Mutations in a minibinder against a YdhG-like domain-containing protein

The starting design is a helical minibinder of 71 residues that sets its first two helices, and the loop between them, against a largely helical face of a YdhG-like domain-containing protein. All structures and binding effects described here are computed, and none has been measured.

Target sequence: MLREIDQFYLHQNDPVRSCLIALRNYILTFNDQFTETWKYKMPCYCYKGKHFCYLWIDKKTREPYVLLVEGRQIDHPDLEAGDRSRMKILRIKPNEDLPVETLNTIFEQLVRLV

Starting binder sequence: NEDKEKLELALAIVKAALRYKGISLEGFAKLIKRAVEIAKFVSFGEALEKEIKKGGYSKKQKAALEKAAKQ

In silico complex, binder last:
């Protein structure tokens, strides 16, 4: 009885799979106000009941990324808006250590906006 | 089948916990707990023992994994 979200993680190839699972854990353990749901066929993480971010994979580069719903509210050199009016992404290199300091900086800024 | 997929996901979670050194001790413990909950009634203990024997883990990581293997 694997949920669709668990099947999403299981069916990725390493090192992308390990990276996404580590990101999942980072988000859910950042503090106790984060929850997990499944939306638009993507893993979706809510902070205090509001959609906060999604995890996904860039189909062209095969890089995992964090799609931050309120990304435009902050500036960070590693965040990319692209054509998005509200959201920004943080690309994660799956063959390197998790960028915990960058993630902490971004998440600390964004949770304060709630 | 479903039991095989549960075992595979549980092992994938363990591998992720061990791959990235930036994962906090709290994060590591939660990942291992999640893996145990997913696979508690399959051959997870045997698969986990096999993974521990591959090495590369700290004494603290090994102790946590060995306790999980006995669940």
């Amino acid at each position: 009885m694997l949920r669709e979200i668990d099947q999403f993680y299981l069916h990725q190839n390493d090192p992308v799979r390990s990276c996404l699972i580590a990101l999942r854990n980072y988000i859910l353990t950042f503090n106790d106000q984060f929850t997990e749901t499944w939306k638009y066929k993507m893993p979706c993480y809510c902070y205090k009941g509001k959609h906060f971010c999604y995890l996904w994979i860039d189909k062209k580069t095969r890089e995992p990324y964090v799609l931050l719903v309120e990304g435009r509210q902050i500036d960070h050199p590693d965040l990319e808006a692209g054509d998005r009016s509200r959201m920004k992404i943080l690309r994660i290199k799956p063959n390197e250590d998790l960028p915990v300091e960058t993630l902490n900086t971004i998440f600390e800024q964004l949770v304060r906006l709630v | 089948n479903e039991d095989k997929e549960k075992l595979e996901l549980a092992l994938a979670i363990v591998k992720a916990a061990l791959r990235y050194k930036g994962i906090s001790l709290e994060g590591f413990a939660k990942l291992i707990k999640r893996a145990v909950e997913i696979a508690k009634f399959v051959s997870f203990g045997e698969a986990l023992e096999k993974e521990i024997k591959k090495g590369g883990y700290s004494k603290k990581q090994k102790a946590a994994l060995e306790k999980a293997a006995k669940q």

Along binder helix 1, Glu2, Glu5 and Leu9 meet the target's N-terminal stretch, while Ala12, Ile13 and Ala16 lie against target Arg17, Ser18 and Ile21. From the binder's loop, Tyr20 reaches between that target helix and the target loop around Pro94 to Asp97. Binder helix 2 covers target Asn25 and Thr29, and its Arg34 forms a salt bridge with target Asp6.

1. Arg19Trp/Gly27Leu: a far worse binder by prediction. Binder Arg19 starts in light contact with target Pro15, Ser18 and the loop around Pro94, and the Gly27 backbone hydrogen-bonds to target Asn25. The variant cannot be placed on the target with confidence. Either bulky replacement could crowd the interface, and this trial does not separate them.

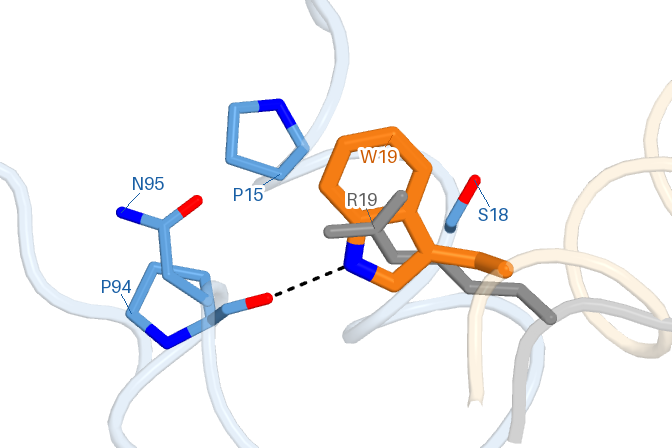
Arg19Trp beside target Pro15, Ser18, Pro94 and Asn95, with the old side chain in gray, the new one in orange and target residues in blue. Throughout, dashed lines are the polar contacts of just the one model drawn; the description keeps to bonds found in a majority of the models.

2. With Tyr20Glu, predicted binding suffers badly. The binder's tyrosine rests against target Ser18, Cys19, Ala22, Glu96 and Asp97, and hydrogen-bonds to the backbone of target Cys19 and Pro94. With glutamate, no reliable binding mode emerges. It probably pays both for losing the ring and for bringing a negative charge up to an acidic loop.

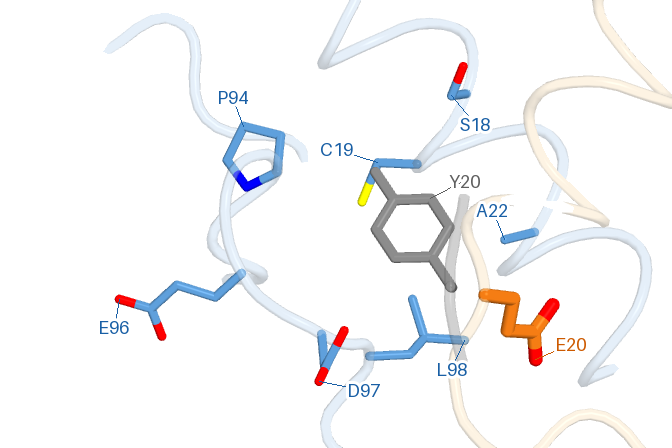
Tyr20Glu, laid onto the earlier design's pose, among target Ser18, Cys19, Ala22, Pro94, Glu96 and Asp97.

3. My read on Ala12Met is a probable loss in modelled affinity. In binder helix 1, alanine touches target Arg17, and methionine extends to target Ser18 and Ile21 as well. The binder shifts, gaining a salt bridge from its Glu8 to target Arg17, but its Leu9 leaves target Leu10 and its Ala16 and Tyr20 leave target Ser18. The longer side chain may be making its contacts at its neighbours' expense.

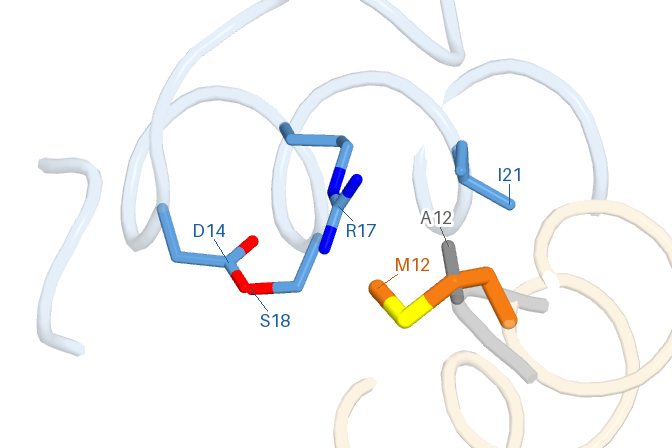
Ala12Met with target Asp14, Arg17, Ser18 and Ile21.

4. Leu31Gln leaves the binder about as potent in predicted binding. The leucine in binder helix 2 sits against target Asn25, whereas glutamine only grazes target Ile21, Arg24 and Asn25. Binder Gly27 loses its hydrogen bond and binder Lys30 leaves target Thr29. Fresh packing may compensate, as binder Ile23 finds target Leu98 and binder Phe28 finds target Ile21 and Ala22. The mutation is not kept.

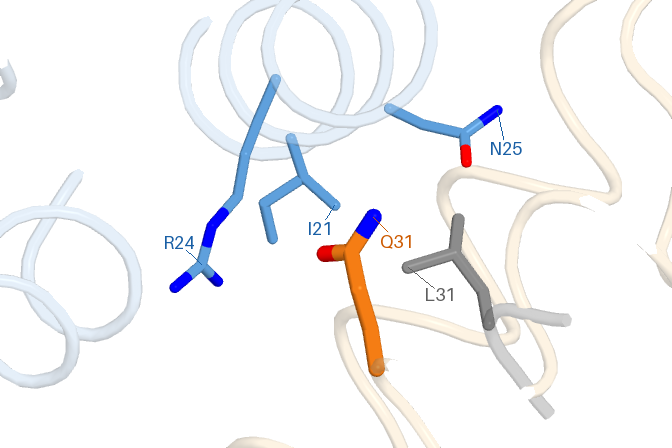
Leu31Gln, with the old binder laid onto the new pose, beside target Ile21, Arg24 and Asn25.

5. Arg19Asp: a weaker binder, as computed. The arginine's loose contacts dwindle to a glancing approach to target Ser18 and Asp97, and binder Tyr20 loses touch with target Glu96. Some packing appears elsewhere, but I suspect a carboxylate is unwelcome so close to the target's own acidic side chains.

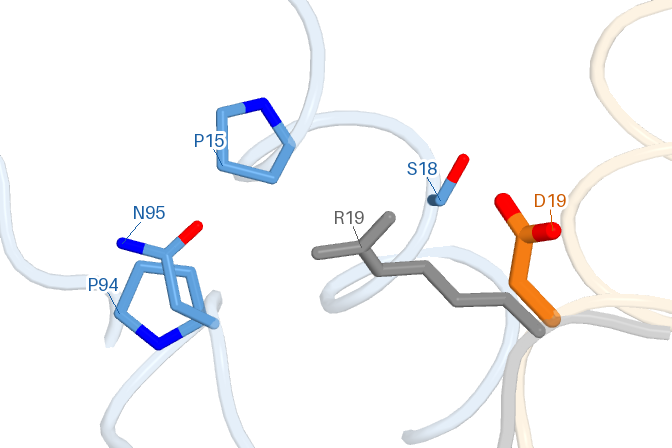
Arg19Asp near target Pro15, Ser18, Pro94 and Asn95.

6. As for Ala12Gln/Arg19Phe, modelled binding suffers severely. Both mutations lie in binder helix 1, where Ala12 meets target Arg17 and Arg19 skims target Ser18 and the nearby loop. The new complex is too uncertain to read contacts from. Added bulk at position 12, the exchange of charge for a ring at 19, or both could be responsible.

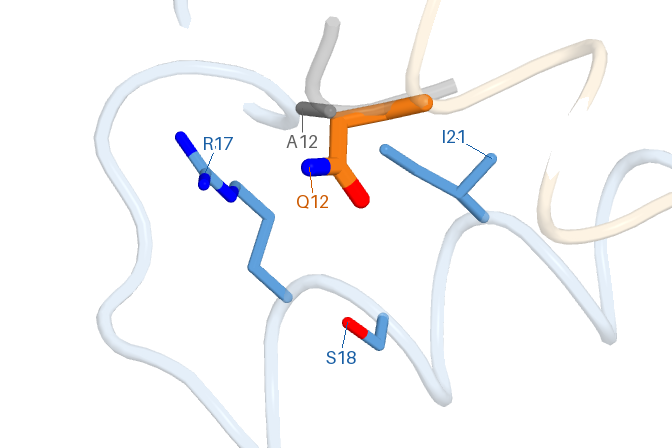
Ala12Gln with target Arg17, Ser18 and Ile21.

7. I read Leu31Ile as a probable gain in predicted affinity. Isoleucine, branched closer to the backbone, keeps the contact with target Asn25 and adds target Thr29. The pose shifts: binder Glu8 forms a salt bridge with target Arg17, the backbone of binder Ile13 hydrogen-bonds to target Asn25, and binder Ala16 trades target Ser18 for Ala22. Those changes also accompany Ala12Met, so the fit at position 31 may be what makes them pay here. This variant becomes the running best.

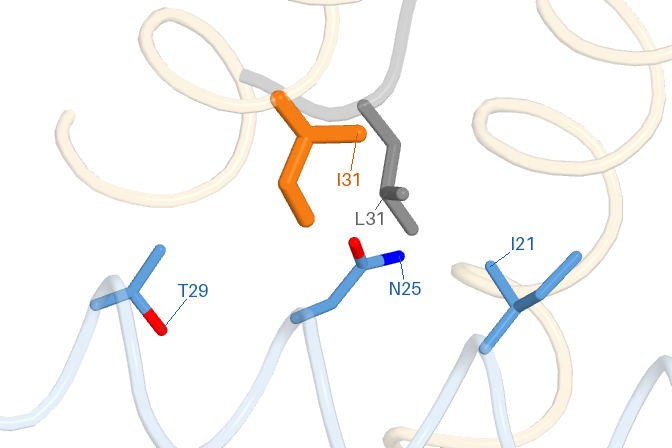
Leu31Ile with target Ile21, Asn25 and Thr29.

8. Tyr20Leu is predicted to make the binder less potent at binding. In the shifted pose, binder Tyr20 has different neighbours, lying against target Asn25, Tyr26, Leu98 and Val100. Leucine retains these except for Val100. It is suitably hydrophobic, but its shape presumably matches the patch less well.

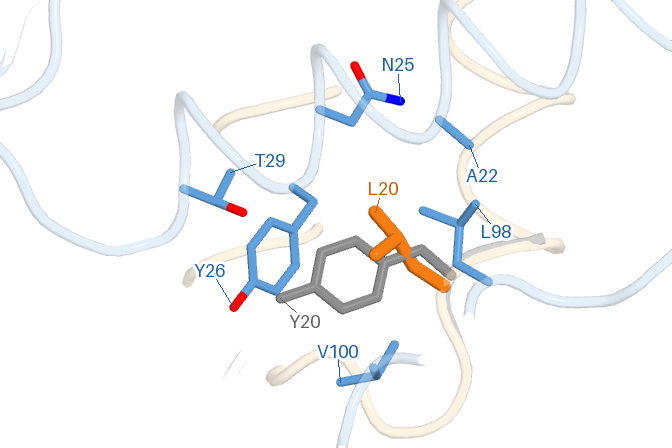
Tyr20Leu among target Asn25, Tyr26, Leu98 and Val100.

9. Tyr20Ile/Ala64Ile: a better binder by prediction. Binder Ile20 holds on to target Asn25 and Tyr26 while giving up Leu98 and Val100, and neighbouring binder Lys21 gains a salt bridge with target Asp97. Reaching Val100 is evidently not essential. Position 64, in binder helix 4, has no lasting target contact before or after, though it could act through the binder's own fold. Neither mutation can take sole credit, and both pass into the running best.

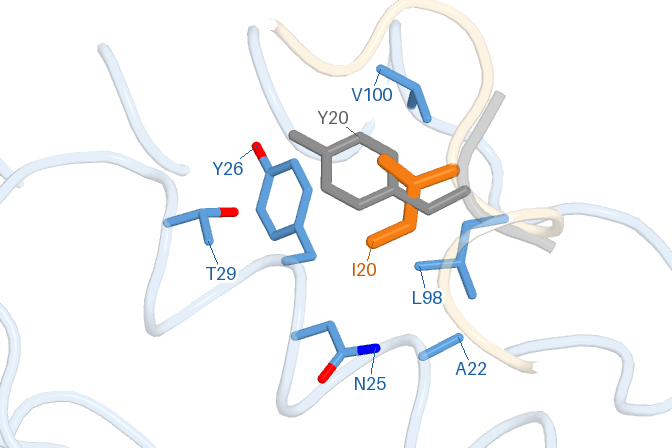
Tyr20Ile among target Asn25, Tyr26, Leu98 and Val100.

10. With Ala12Asp/Lys54Glu, computed binding falls sharply. Binder Ala12 now only brushes target Arg17 and Ile21, while aspartate forms a salt bridge with the former and leans on the latter. Position 54, in binder helix 3, stays off the interface. These contacts do not explain the loss. Aspartate is a poor helix former and costly to strip of water, but the charge reversal at 54 could matter too.

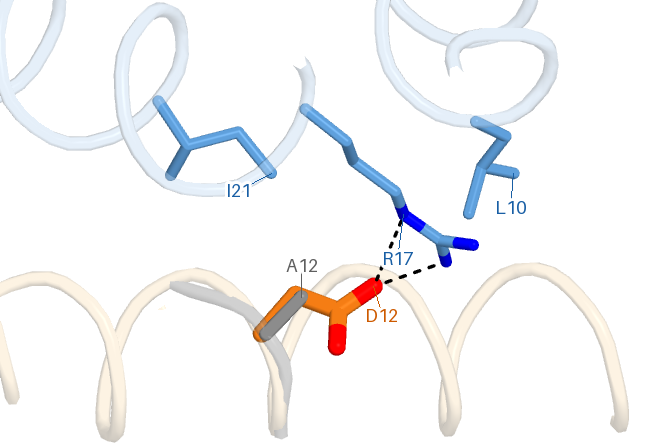
Ala12Asp with target Leu10, Arg17 and Ile21.

11. My read on Leu18Phe/Ile38Leu is a likely loss in computed affinity. Both binder positions are peripheral. Residue 18 just reaches target Asp97 with either side chain, and residue 38 adds a faint contact with target Asp6 to its faint contact with Leu2. Nothing at the interface clearly accounts for the decline.

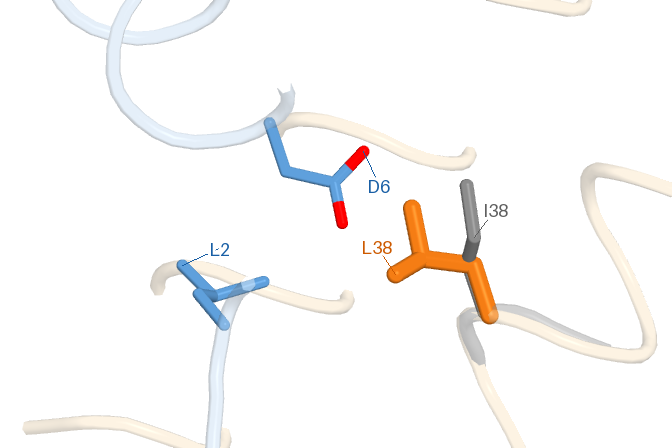
Ile38Leu near target Leu2 and Asp6.

12. Arg19Phe renders the binder far less potent in modelled binding. In the running best, binder Arg19 is closely engaged: it lies along target Ser18, Cys19 and Ala22 and hydrogen-bonds to Ser18 and to the backbone of target Pro94 and Glu96. Phenylalanine keeps the main-chain hydrogen bond with target Leu98 and touches target Ser18, Ala22 and Asp97. Its ring has no donors to replace the guanidinium group, which probably explains the loss.

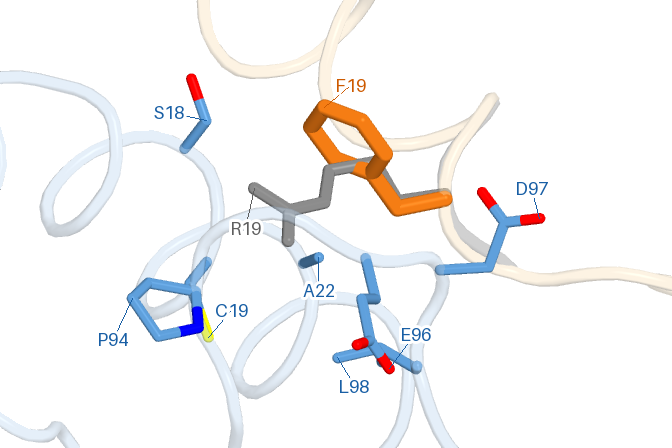
Arg19Phe among target Ser18, Cys19, Ala22, Pro94, Glu96, Asp97 and Leu98.

13. Ile31Val: no real change in predicted binding. Valine stays against target Asn25 but no longer reaches target Thr29. That contact therefore seems dispensable, and the branching at the beta carbon, shared by valine and isoleucine, may matter more than length. The running best keeps Ile31.

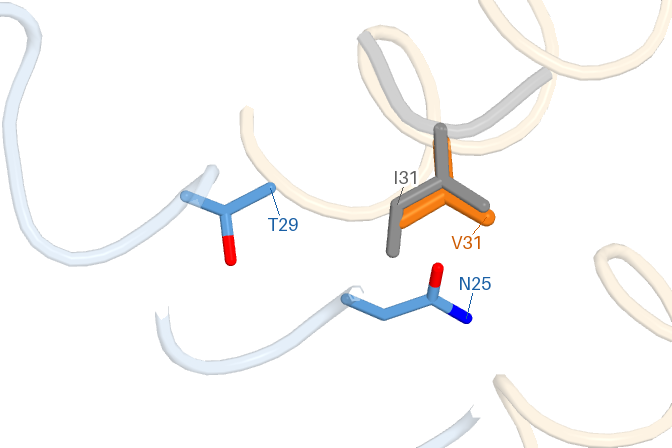
Ile31Val with target Asn25 and Thr29.

14. In the case of Ile13Tyr, predicted binding suffers greatly. Binder Ile13 rests on target Ile21, with its backbone hydrogen-bonded to target Asn25. Tyrosine keeps Ile21 and adds packing and a hydrogen bond with target Arg24, but the bond to Asn25 goes. Binder Lys21 also parts from target Asp97, and binder Ile31 from target Thr29, suggesting that the large ring disturbs the seating of the wider interface.

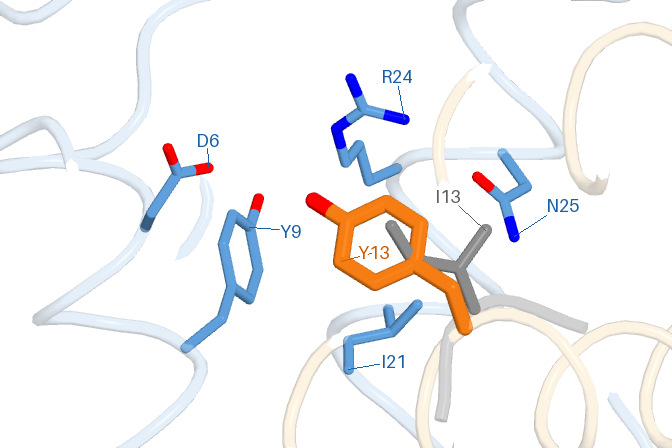
Ile13Tyr with target Asp6, Tyr9, Ile21, Arg24 and Asn25.

15. I take Arg19Ser to be a large loss in modelled affinity. Serine preserves the main-chain hydrogen bond with target Leu98, but none of the arginine's side-chain packing or hydrogen bonds. With both an aromatic and a small polar residue faring badly, the site appears to need length and hydrogen-bond donors together.

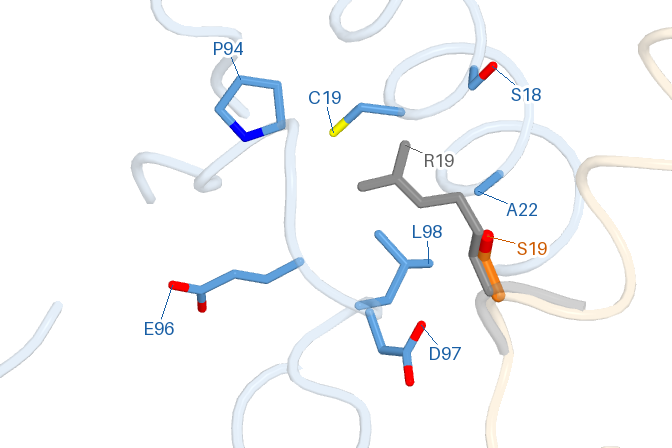
Arg19Ser among target Ser18, Cys19, Ala22, Pro94, Glu96 and Leu98.

16. Arg34Tyr makes the binder neither much more nor much less potent in predicted binding. In this pose binder Arg34 leans on target Leu28, without the salt bridge it has in the starting design. Tyrosine merely skims target Arg24. This part of helix 2 seems to contribute little, and the arginine stays.

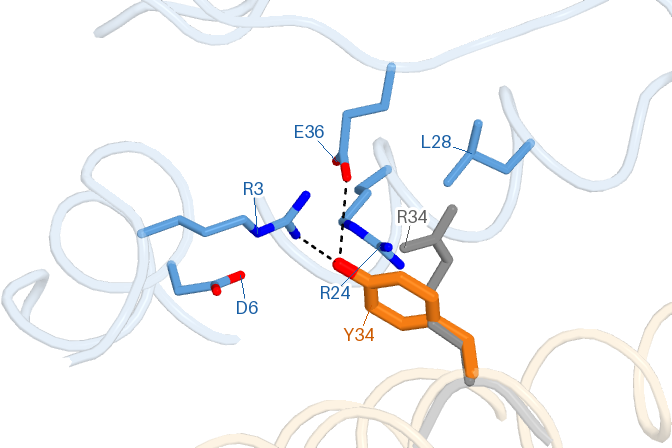
Arg34Tyr near target Arg3, Asp6, Arg24, Leu28 and Glu36.

17. Ala17Ser: a stronger binder, as computed. This residue in binder helix 1 makes only slight contact with target Asn25, whether alanine or serine. The visible gain is nearby, where binder Ile20 now meets target Ala22. The hydroxyl may help settle the end of the helix and the loop, though the contacts do not establish that. Ser17 joins the running best.

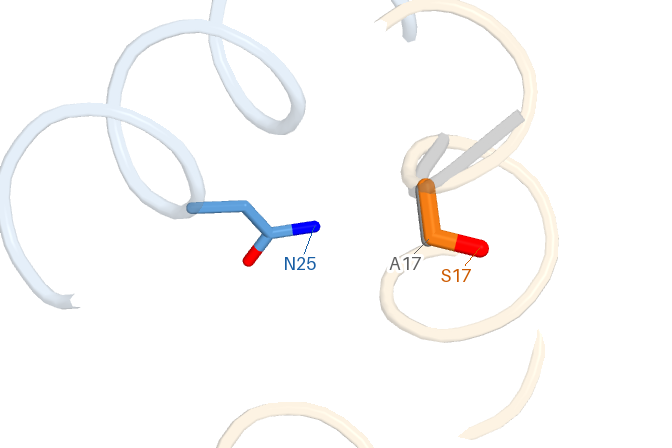
Ala17Ser beside target Asn25.

18. With Ile31Tyr, modelled binding drops steeply. Tyrosine keeps the contacts with target Asn25 and Thr29 and adds a hydrogen bond to the Asn25 backbone, but binder Ile20 loses its own contact with that residue. The ring probably intrudes where the binder's loop and helix 2 converge on the target, at a cost that the hydrogen bond does not repay.

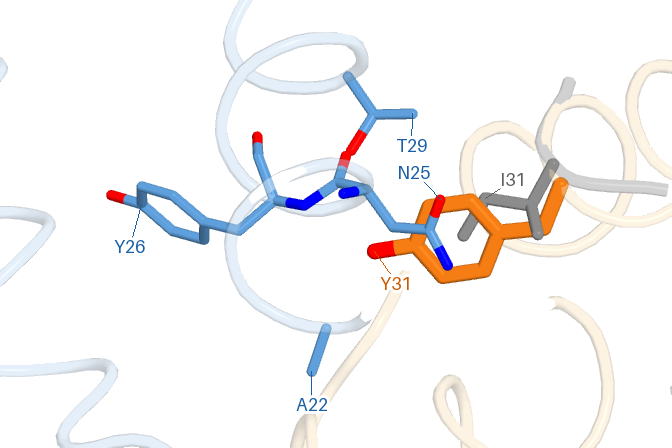
Ile31Tyr with target Ala22, Asn25, Tyr26 and Thr29.

19. My read on Glu2Lys/Lys21Thr is a heavy loss in predicted affinity. Binder Glu2 lies against target Met1 and hydrogen-bonds to the backbone of target Met1 and Leu2, whereas lysine finds no stable contact there. Binder Thr21 still touches target Asp97 but lacks the lysine's complementary charge. Either change could hurt, and their shares cannot be told apart.

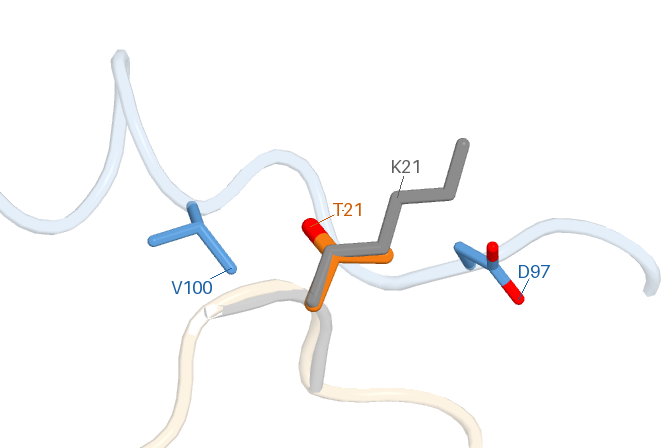
Lys21Thr near target Asp97 and Val100.

The best design overall is the one from trial 17, carrying Ala17Ser/Tyr20Ile/Leu31Ile/Ala64Ile. It is predicted to bind far better than the start, and its interface is modelled with confidence.

Final binder sequence: NEDKEKLELALAIVKASLRIKGISLEGFAKIIKRAVEIAKFVSFGEALEKEIKKGGYSKKQKAILEKAAKQ

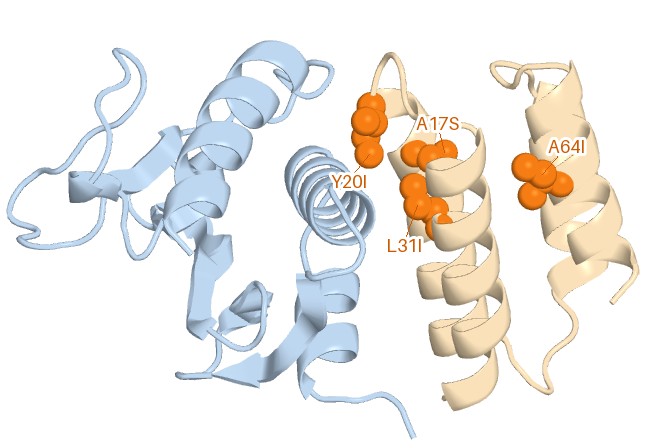
The whole final complex, with the target in pale blue, the binder in pale orange and the side chains that differ from the start as orange spheres.

The predictions favour a binder that follows the target helix from Arg17 to Thr29 closely and ties into the target loop from Pro94 to Leu98. The clearest requirement is arginine at binder position 19, long enough to lie along the helix and donate hydrogen bonds to the loop's backbone. Around it, they favour compact side chains on the binder: isoleucine at 13 against target Ile21, isoleucine or valine at 31 against target Asn25, alanine at 12 and serine at 17. Isoleucine at 20 sits well against target Ala22, Asn25 and Tyr26, although its benefit is seen only together with binder Ile64.

At the edges, the favoured design has binder Glu2 at the target's N-terminus, binder Glu8 paired with target Arg17 and binder Lys21 beside target Asp97, none of them tested alone. Binder position 34 accepts either arginine or tyrosine. The predictions argue against tyrosine at binder positions 13 and 31, larger residues at 12, and acidic residues at 19 or 20. A new hydrogen bond or salt bridge is not enough to recommend a mutation, since several variants gain one and are still predicted to bind much worse.